Researcher: The target is a DUF7226 domain-containing protein from Enterococcus cecorum.

Target sequence: MGLVEKYDNNSRLTSFGKTVKAEEDIYLKNILLIKSILKKRIFRDAFIEYLLYEEINKNKTVRKLMELYKINDTTAQRRFNTIKSWIEWIFLFTNND

Starting nanobody: EVQLLESGGGEVQPGGSLRLSCAASGFDLSRAIVSWYRQAPGKQREWVSVILPIGVTLYAESVKGRFTISRDNAKNTLYLQMSSLRAEDTAVYYCTSVRYNPNRPRGFEFYWGQGTLVTVKP

Co-folded model of the target and the binder:
């Protein structure tokens, strides 16, 4: 780690240090976001389903959404796509190597 | 090469306890989503528990309060502490991990251990 390797440019070290700290802050905020998302039953169930089957059952989830939120099929389909995107993001974020 | 090796299964009386271990090699367990699954004879696989790198744990309703998932990052090992065991907990228990595969767009690879048998006597 080169946090203190710079010798003749104090502003370059400061900029690098600020960038690392900003990335740490974003990382911690994303952890809190993931915890918040997985507290919600619809997201938790989808997450576990993805772990078990490597996919989320679209028809089952859409039906749950329509029943829970009293929304039509078209709106539930859009919400499903959003849920799927969040679950995939959680997997990507937590498996970043 | 990625490997997951379960151990700690055996026979136990109802109400008893067991600790399952899953030794991981070929990857850093602390950076992966890792889970326990079980499969009873003639039944489908059932998710039991998961631990995320960020420390979040989730449990199937049937095991909440009785099972505890944990990991030892220094030993690269996942654990499942089982207590208050019941006949319905009899199954082969598997540990799994999920890793991102950059050679598959938005692709994740799921790795499974060989399983360890837990038998809860009637």
């Amino acid at each position: 780690m080169g946090l203190v390797e710079k010798y003749d440019n104090n502003s370059r070290l400061t900029s690098f240090g600020k960038t690392v700290k900003a990335e740490e802050d974003i990382y911690l905020k994303n952890i809190l976001l993931i915890k918040s998302i997985l507290k919600k039953r619809i997201f938790r169930d989808a997450f576990i389903e993805y772990l078990l089957y490597e996919e989320i059952n679209k028809n089952k989830t859409v039906r749950k959404l329509m029943e829970l939120y009293k929304i039509n099929d078209t709106t539930a389909q859009r919400r499903f796509n959003t849920i799927k995107s969040w679950i995939e993001w959680i997997f990507l974020f937590t498996n970043n190597d | 090469e990625v490997q997951l090796l379960e151990s700690g299964g055996g026979e136990v009386q109802p109400g008893g306890s067991l600790r399952l271990s899953c030794a991981a090699s070929g990857f850093d367990l602390s950076r992966a989503i890792v889970s326990w699954y079980r499969q009873a004879p003639g039944k489908q696989r059932e998710w039991v528990s998961v631990i995320l790198p960020i420390g979040v744990t989730l449990y199937a309703e049937s095991v909440k309060g009785r099972f505890t998932i944990s990991r030892d990052n220094a030993k690269n090992t996942l654990y499942l502490q089982m207590s208050s065991l019941r006949a319905e907990d009899t199954a082969v228990y598997y540990c799994t991990s999920v890793r991102y595969n950059p050679n598959r767009p938005r692709g994740f690879e799921f790795y499974w251990g060989q399983g360890t048998l837990v038998t809860v006597k009637p």

Modeller: The structures, and every verdict on whether binding rises, falls or holds, are computed rather than measured.

Researcher: Numbering each chain sequentially, what happens when the nanobody takes Ile54 to Leu, Tyr100 to Leu and Phe110 to Val?

Modeller: Predicted binding is about the same, so the starting nanobody remains the parent. In CDR2, Leu54 keeps target Ile31 and adds Leu28. In CDR3, Leu100 leaves target Leu92 for Asn95 and Asn96, while the small Val110 gives up packing against target Leu51, Glu54 and Phe91. A new salt bridge from binder Arg104 to target Glu54 may help compensate.

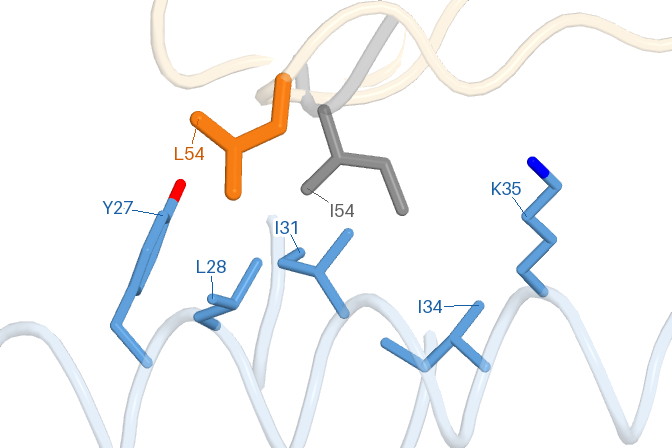
Ile54 to Leu, with the old side chain gray, the new one orange, and target residues including Leu28 and Ile31 blue. Throughout, dashed lines are the polar contacts of just the one model drawn; the text follows the consensus of the predictions, so the two can differ.

Researcher: What about Arg31 to Lys, Val98 to Thr and Arg106 to Pro?

Modeller: The combination is computed to be neutral and is not kept. Lys31 in CDR1 loses the salt bridge to target Asp97, and Thr98 leaves target Phe91. In possible compensation, Pro106 meets target Glu54 and binder Glu61 pairs with target Arg44.

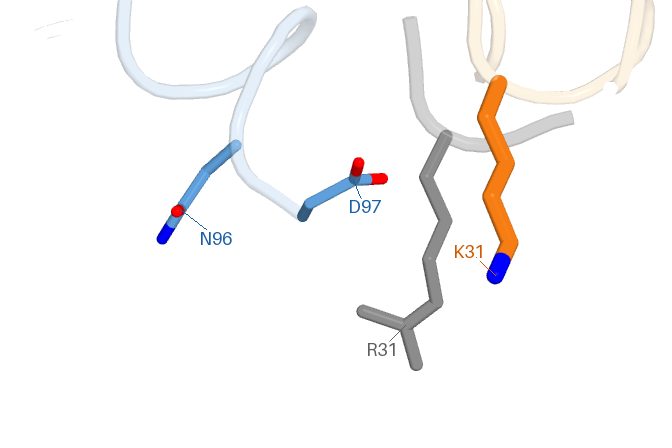
Arg31 to Lys, with target Asn96 and Asp97.

Researcher: And Leu52 to Ile with Arg99 to Lys?

Modeller: These are predicted to preserve binding, and the parent stays. Ile52 in CDR2 still covers target Phe47 and adds Thr94, while either basic residue at binder position 99 only grazes the target. Both substitutions conserve the local chemistry.

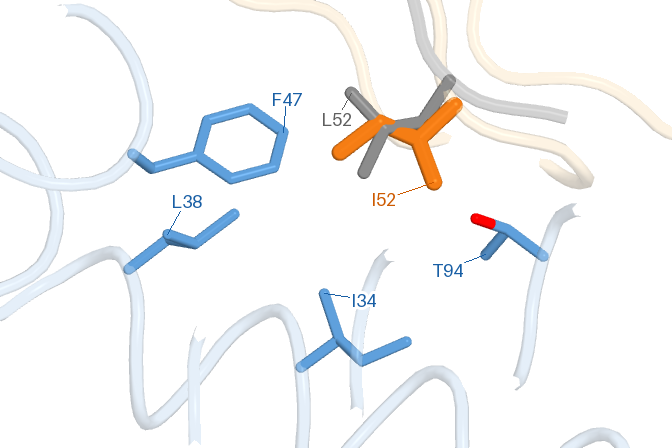
Leu52 to Ile, with target Phe47 and Thr94.

Researcher: How do Leu58 to Phe and Val98 to Pro fare?

Modeller: Computed binding holds level, so neither is adopted. Phe58 in CDR2 trades target Phe47 for Leu38, and Pro98 keeps target Phe91 while adding Asn95. Binder Tyr100, however, loses target Leu92. The packing seems to be redistributed without net benefit.

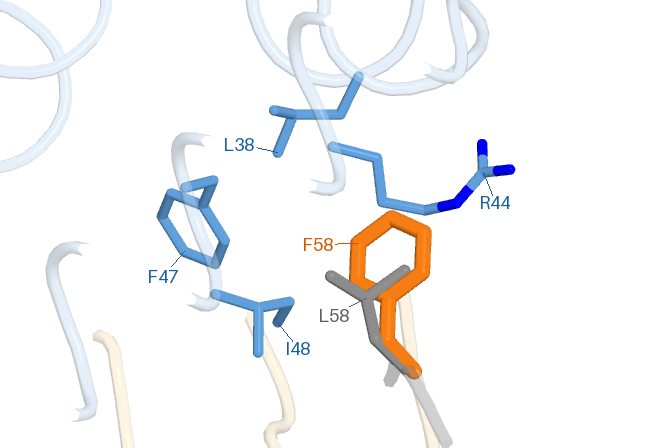
Leu58 to Phe, with target Leu38, Arg44 and Phe47.

Researcher: What of Arg99 to Lys, Gly107 to His and Phe108 to Leu, all in CDR3?

Modeller: This design is predicted to boost binding and becomes the parent. Where glycine had no lasting contact, His107 hydrogen-bonds to target Tyr50. Leu108 keeps target Tyr50 and Phe91, exchanging Leu92 for Leu51 and Glu54. The backbones of both new residues also hydrogen-bond to target Glu54, plausibly anchoring the loop. Lys99 stays peripheral, though no substitution is isolated here.

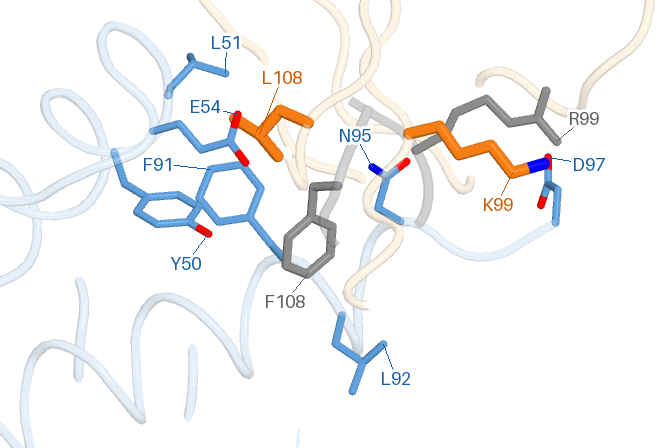
Phe108 to Leu and Arg99 to Lys, with target Tyr50, Leu51, Glu54, Phe91 and Asn95.

Researcher: On that parent, what do Val98 to Ile and Leu108 to Met do?

Modeller: They are computed to be neutral and are set aside. Met108, also flexible and hydrophobic, reproduces leucine's contacts. Ile98 loses a backbone hydrogen bond to target Asn95, while binder Tyr100 gains a hydrogen bond to target Tyr50.

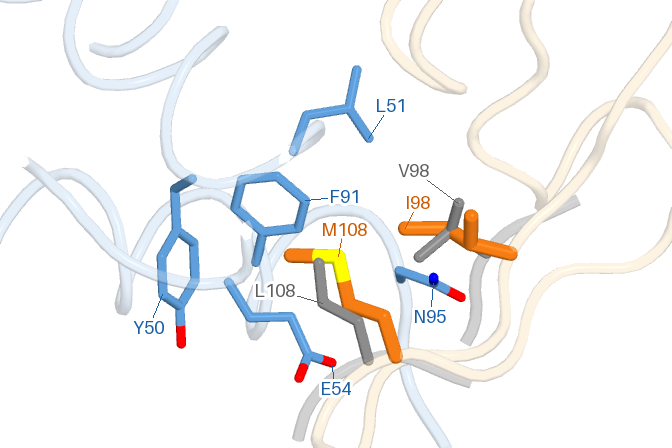
Leu108 to Met and Val98 to Ile, with target Leu51, Glu54, Phe91 and Asn95.

Researcher: And Arg31 to Thr with Phe110 to Trp?

Modeller: The pair is predicted to diminish binding and is dropped. Short, uncharged Thr31 cannot keep the salt bridge to target Asp97, although binder Lys99 picks one up. Trp110 adds bulk but still rests only on target Leu51. Either substitution could be responsible.

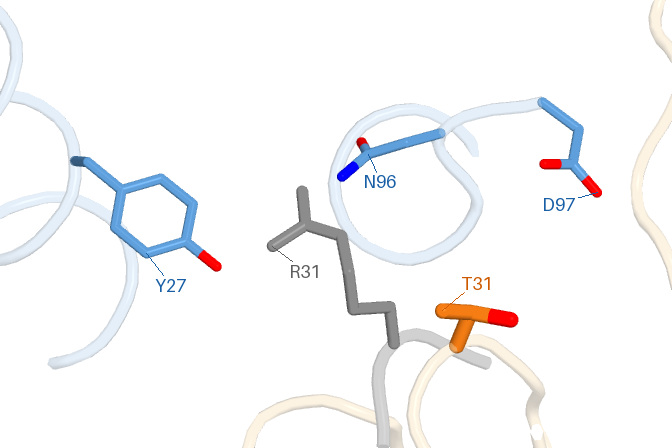
Arg31 to Thr, with target Tyr27, Asn96 and Asp97.

Researcher: What comes of Asp28 to Thr and Arg106 to Pro?

Modeller: Predicted binding is essentially unchanged, and the parent stands. Binder position 28 makes no persistent contact either way, and position 106 only brushes target Glu54, so there is probably little to disturb.

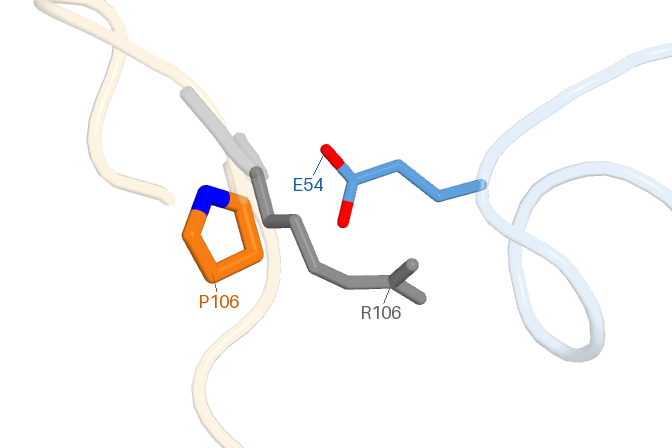
Arg106 to Pro, with target Glu54.

Researcher: How about Tyr100 to Phe and Arg106 to Tyr?

Modeller: That design is computed to be unfavorable and is discarded. The parent's Tyr100 lies against target Tyr50, Phe91, Leu92 and Asn95, whereas Phe100 retains only Leu92. Binder His107 also loses its backbone bond to target Glu54. The tyrosine hydroxyl may help seat the loop, but Tyr106, though still at the margin, could share the blame.

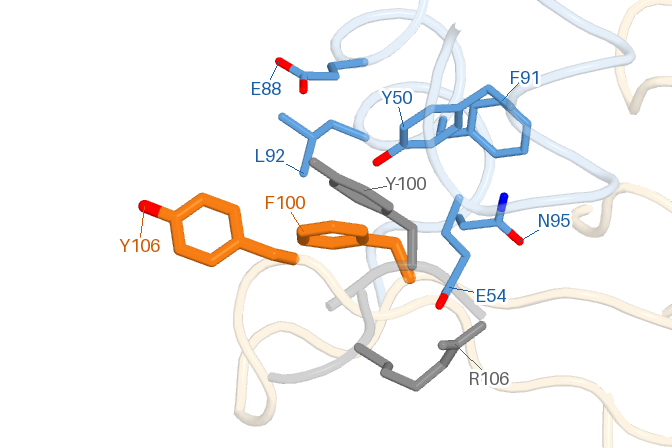
Tyr100 to Phe and Arg106 to Tyr, with target Tyr50, Glu54, Phe91 and Leu92.

Researcher: And Tyr100 to Asp with His107 to Arg?

Modeller: They are predicted to diminish binding sharply, so the parent stays. Asp100 merely skims target Asn95 and Asn96, Arg107 has no stable partner, and the loop's backbone bonds to target Glu54 vanish. A small carboxylate is probably a poor replacement for a ring against target Phe91 and Leu92.

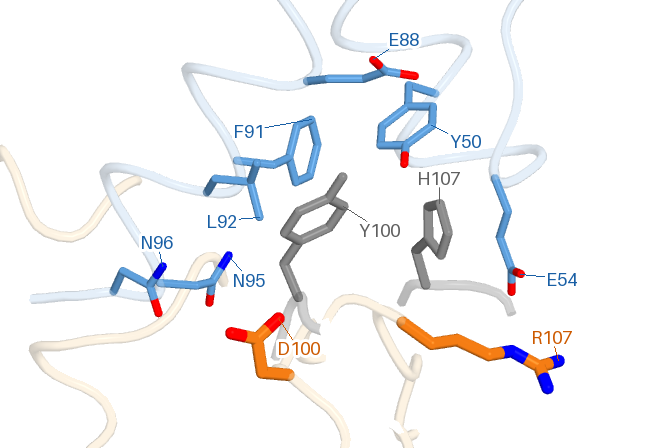
Tyr100 to Asp and His107 to Arg, with target Tyr50, Glu54, Phe91 and Leu92.

Researcher: What happens with Leu58 to Ile, Val98 to Ser and Tyr100 to Asn?

Modeller: The set is computed to be strongly unfavorable and is rejected. No reliable binding arrangement emerges, so new contacts cannot explain it. Smaller polar residues at binder positions 98 and 100 may leave CDR3 too little surface for the target's hydrophobic patch.

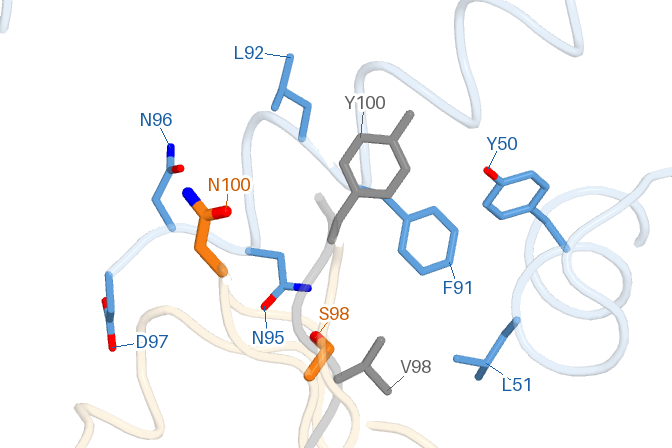
Tyr100 to Asn and Val98 to Ser, laid onto the parent's pose, with target Phe91, Leu92 and Asn95.

Researcher: What about Arg31 to Lys and Ser35 to Lys in CDR1?

Modeller: These are predicted to diminish binding greatly and are not kept. Lys31 loses the bridge to target Asp97, binder Val50 leaves target Leu51, and binder His107 loses its backbone bond to target Glu54. Lys35, like serine, hardly reaches target Leu51, but a long, charged side chain near that nonpolar patch may unsettle its neighbors.

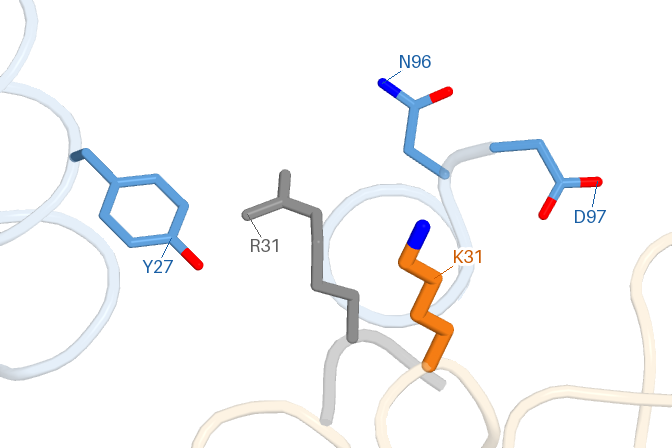
Arg31 to Lys, with target Tyr27, Asn96 and Asp97.

Researcher: And Arg31 to Lys with His107 to Arg?

Modeller: Binding is predicted to hold steady, leaving the parent in place. Lys31 trades target Asp97 for Asn96, while Arg107 keeps histidine's hydrogen bonds and adds a salt bridge to target Glu88. This tolerance points to binder Lys35 and Asp100 as the likelier causes of the earlier losses.

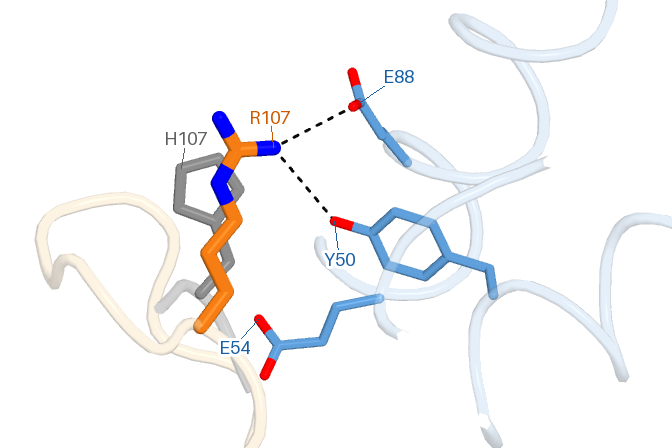
His107 to Arg, with target Tyr50, Glu54 and Glu88.

Researcher: How do Ile54 to Val and Leu108 to Val fare?

Modeller: Together they are computed to be unfavorable, and both are dropped. Val54 keeps target Ile31 but loses Ile34 and Lys35. Val108 loses target Leu51 and Glu54, and the backbone bonds from binder positions 107 and 108 disappear. Valine may be too short at either site.

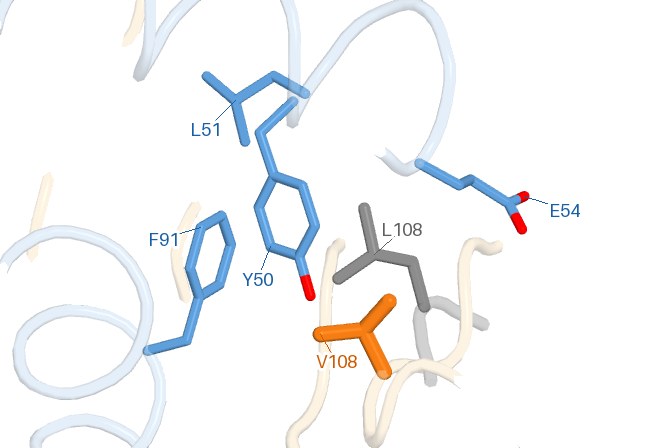
Leu108 to Val, with target Tyr50, Leu51, Glu54 and Phe91.

Researcher: What of Ile33 to Leu and Leu58 to Ile?

Modeller: The pair is computed to be favorable and gives the new parent. In CDR1, Ile33 touched only target Phe91, whereas Leu33 also reaches Phe47 and Leu51. Ile58 keeps target Arg44, Phe47 and Ile48. Leucine's more distant branch point may fit the patch better at position 33, though the two substitutions are not separated.

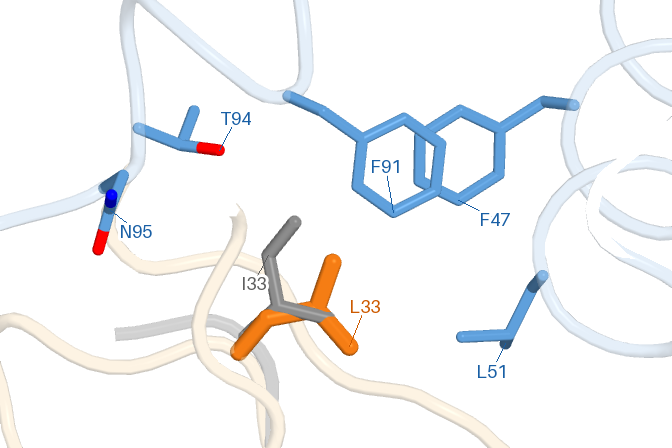
Ile33 to Leu, with target Phe47, Leu51 and Phe91.

Researcher: And Leu33 to Ile with Tyr100 to Gln?

Modeller: This is predicted to diminish binding markedly, so the parent stands. Ile33 exchanges target Leu51 for Thr94, Gln100 retains only target Leu92, and binder His107 loses its bonds to target Tyr50 and Glu54. The tyrosine may brace this loop, although the reversal at position 33 could also contribute.

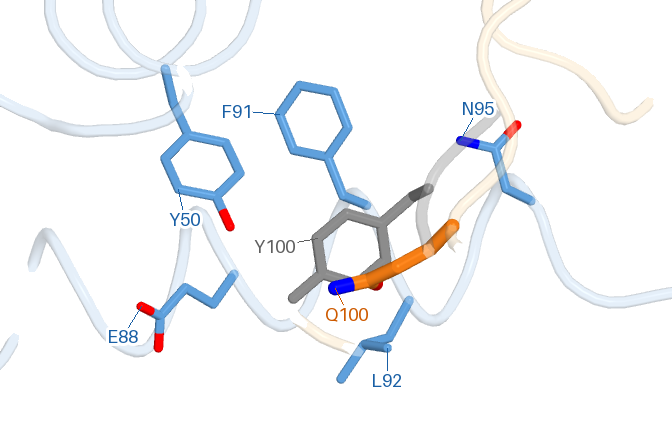
Tyr100 to Gln, with target Tyr50, Phe91, Leu92 and Asn95.

Researcher: What do Pro53 to Ser and Val98 to Thr do?

Modeller: They are predicted to boost binding and are carried forward. Pro53 in CDR2 simply leaned on target Thr94, but Ser53 hydrogen-bonds to its backbone. Thr98 keeps valine's packing against target Leu51 and adds a backbone bond to target Asn95. Small polar residues seem to suit this helix end, though valine made that same backbone bond in an earlier parent.

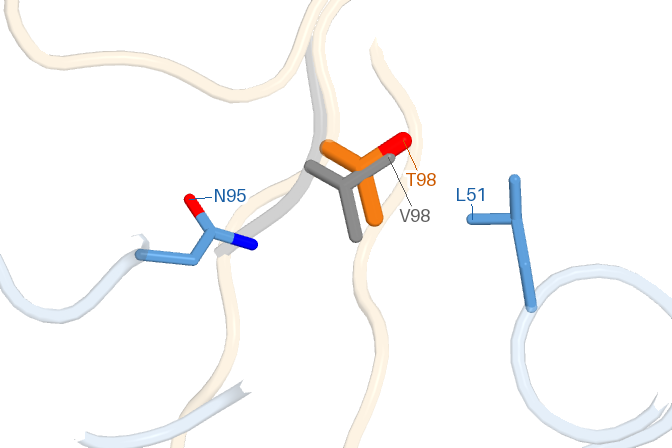
Val98 to Thr, with target Leu51 and Asn95.

Researcher: How about Ile54 to Asn and Leu108 to His?

Modeller: The design is computed to be highly unfavorable and is discarded. Asn54 keeps target Ile31 but loses Ile34 and Thr94. His108 retains leucine's contacts and even adds hydrogen bonds to the target backbone, yet binder Leu33, Trp47 and Val50 each lose a hydrophobic contact. The extra bonds may not repay the lost packing and the cost of burying polar groups.

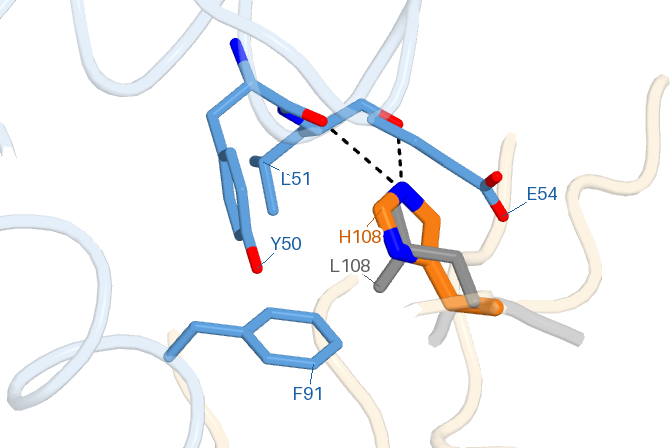
Leu108 to His, with target Tyr50, Leu51, Glu54 and Phe91.

Researcher: And Lys99 to Arg with His107 to Arg?

Modeller: Predicted binding is comparable, so the parent is retained. Arg99 turns a glancing contact with target Asp97 into a salt bridge, and Arg107 keeps histidine's hydrogen bonds while pairing with target Glu54. Such charge pairs may gain little over contact with water.

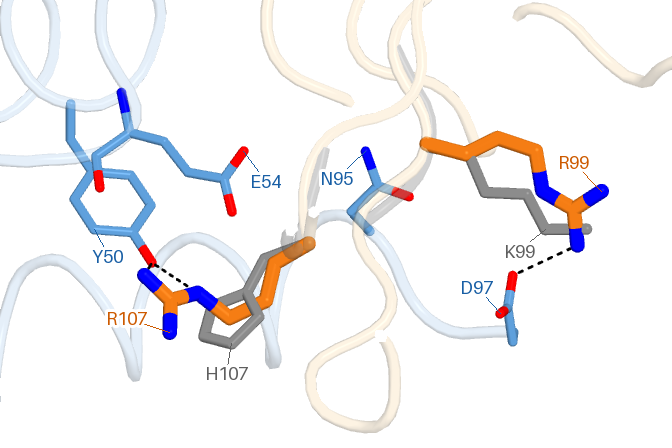
His107 to Arg and Lys99 to Arg, with target Tyr50, Glu54 and Asp97.

Researcher: Which design is best overall?

Modeller: The current parent, which combines Ile33 to Leu, Pro53 to Ser, Leu58 to Ile, Val98 to Thr, Arg99 to Lys, Gly107 to His and Phe108 to Leu. Together these are predicted to boost binding greatly over the start, with a confidently modelled interface.

Final sequence: EVQLLESGGGEVQPGGSLRLSCAASGFDLSRALVSWYRQAPGKQREWVSVILSIGVTIYAESVKGRFTISRDNAKNTLYLQMSSLRAEDTAVYYCTSTKYNPNRPRHLEFYWGQGTLVTVKP

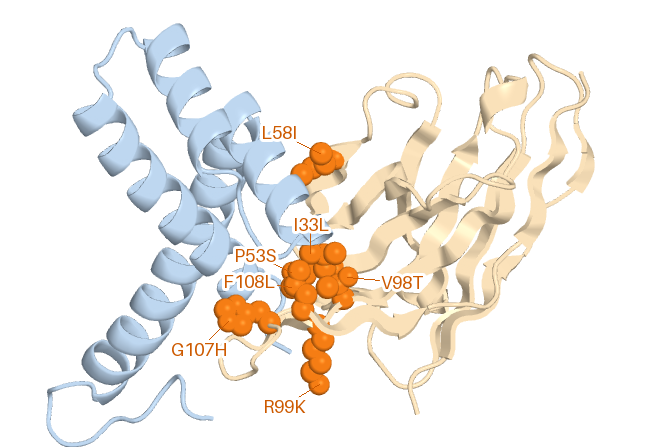
The whole final complex, with the target pale blue, the binder pale orange and side chains that differ from the start as orange spheres.

Researcher: What does this target want from a binder?

Modeller: The predictions favor hydrophobic cover for the helical surface around target Phe47, Ile48, Leu51, Leu52 and Phe91. The binder supplies it through Leu33, Val50, Leu52, Ile58, Phe110 and leucine or methionine at 108, helped by framework Tyr37 and Trp47. Isoleucine or leucine at binder position 54 covers target Ile31.

Around that core, they favor hydrogen bonds: histidine or arginine at binder position 107 to target Tyr50, the backbone at 107 and 108 to target Glu54, and binder Ser53 and Thr98 to target Thr94 and Asn95. Binder Tyr100 is best kept. Leucine is tolerated there in the starting background, but every design replacing it after the CDR3 changes has weaker predicted binding.

The predictions argue against small polar residues at binder position 100, lysine at 35, and shorter or more polar residues at 54 and 108, though each comes with other substitutions. Extra salt bridges bring no clear predicted gain.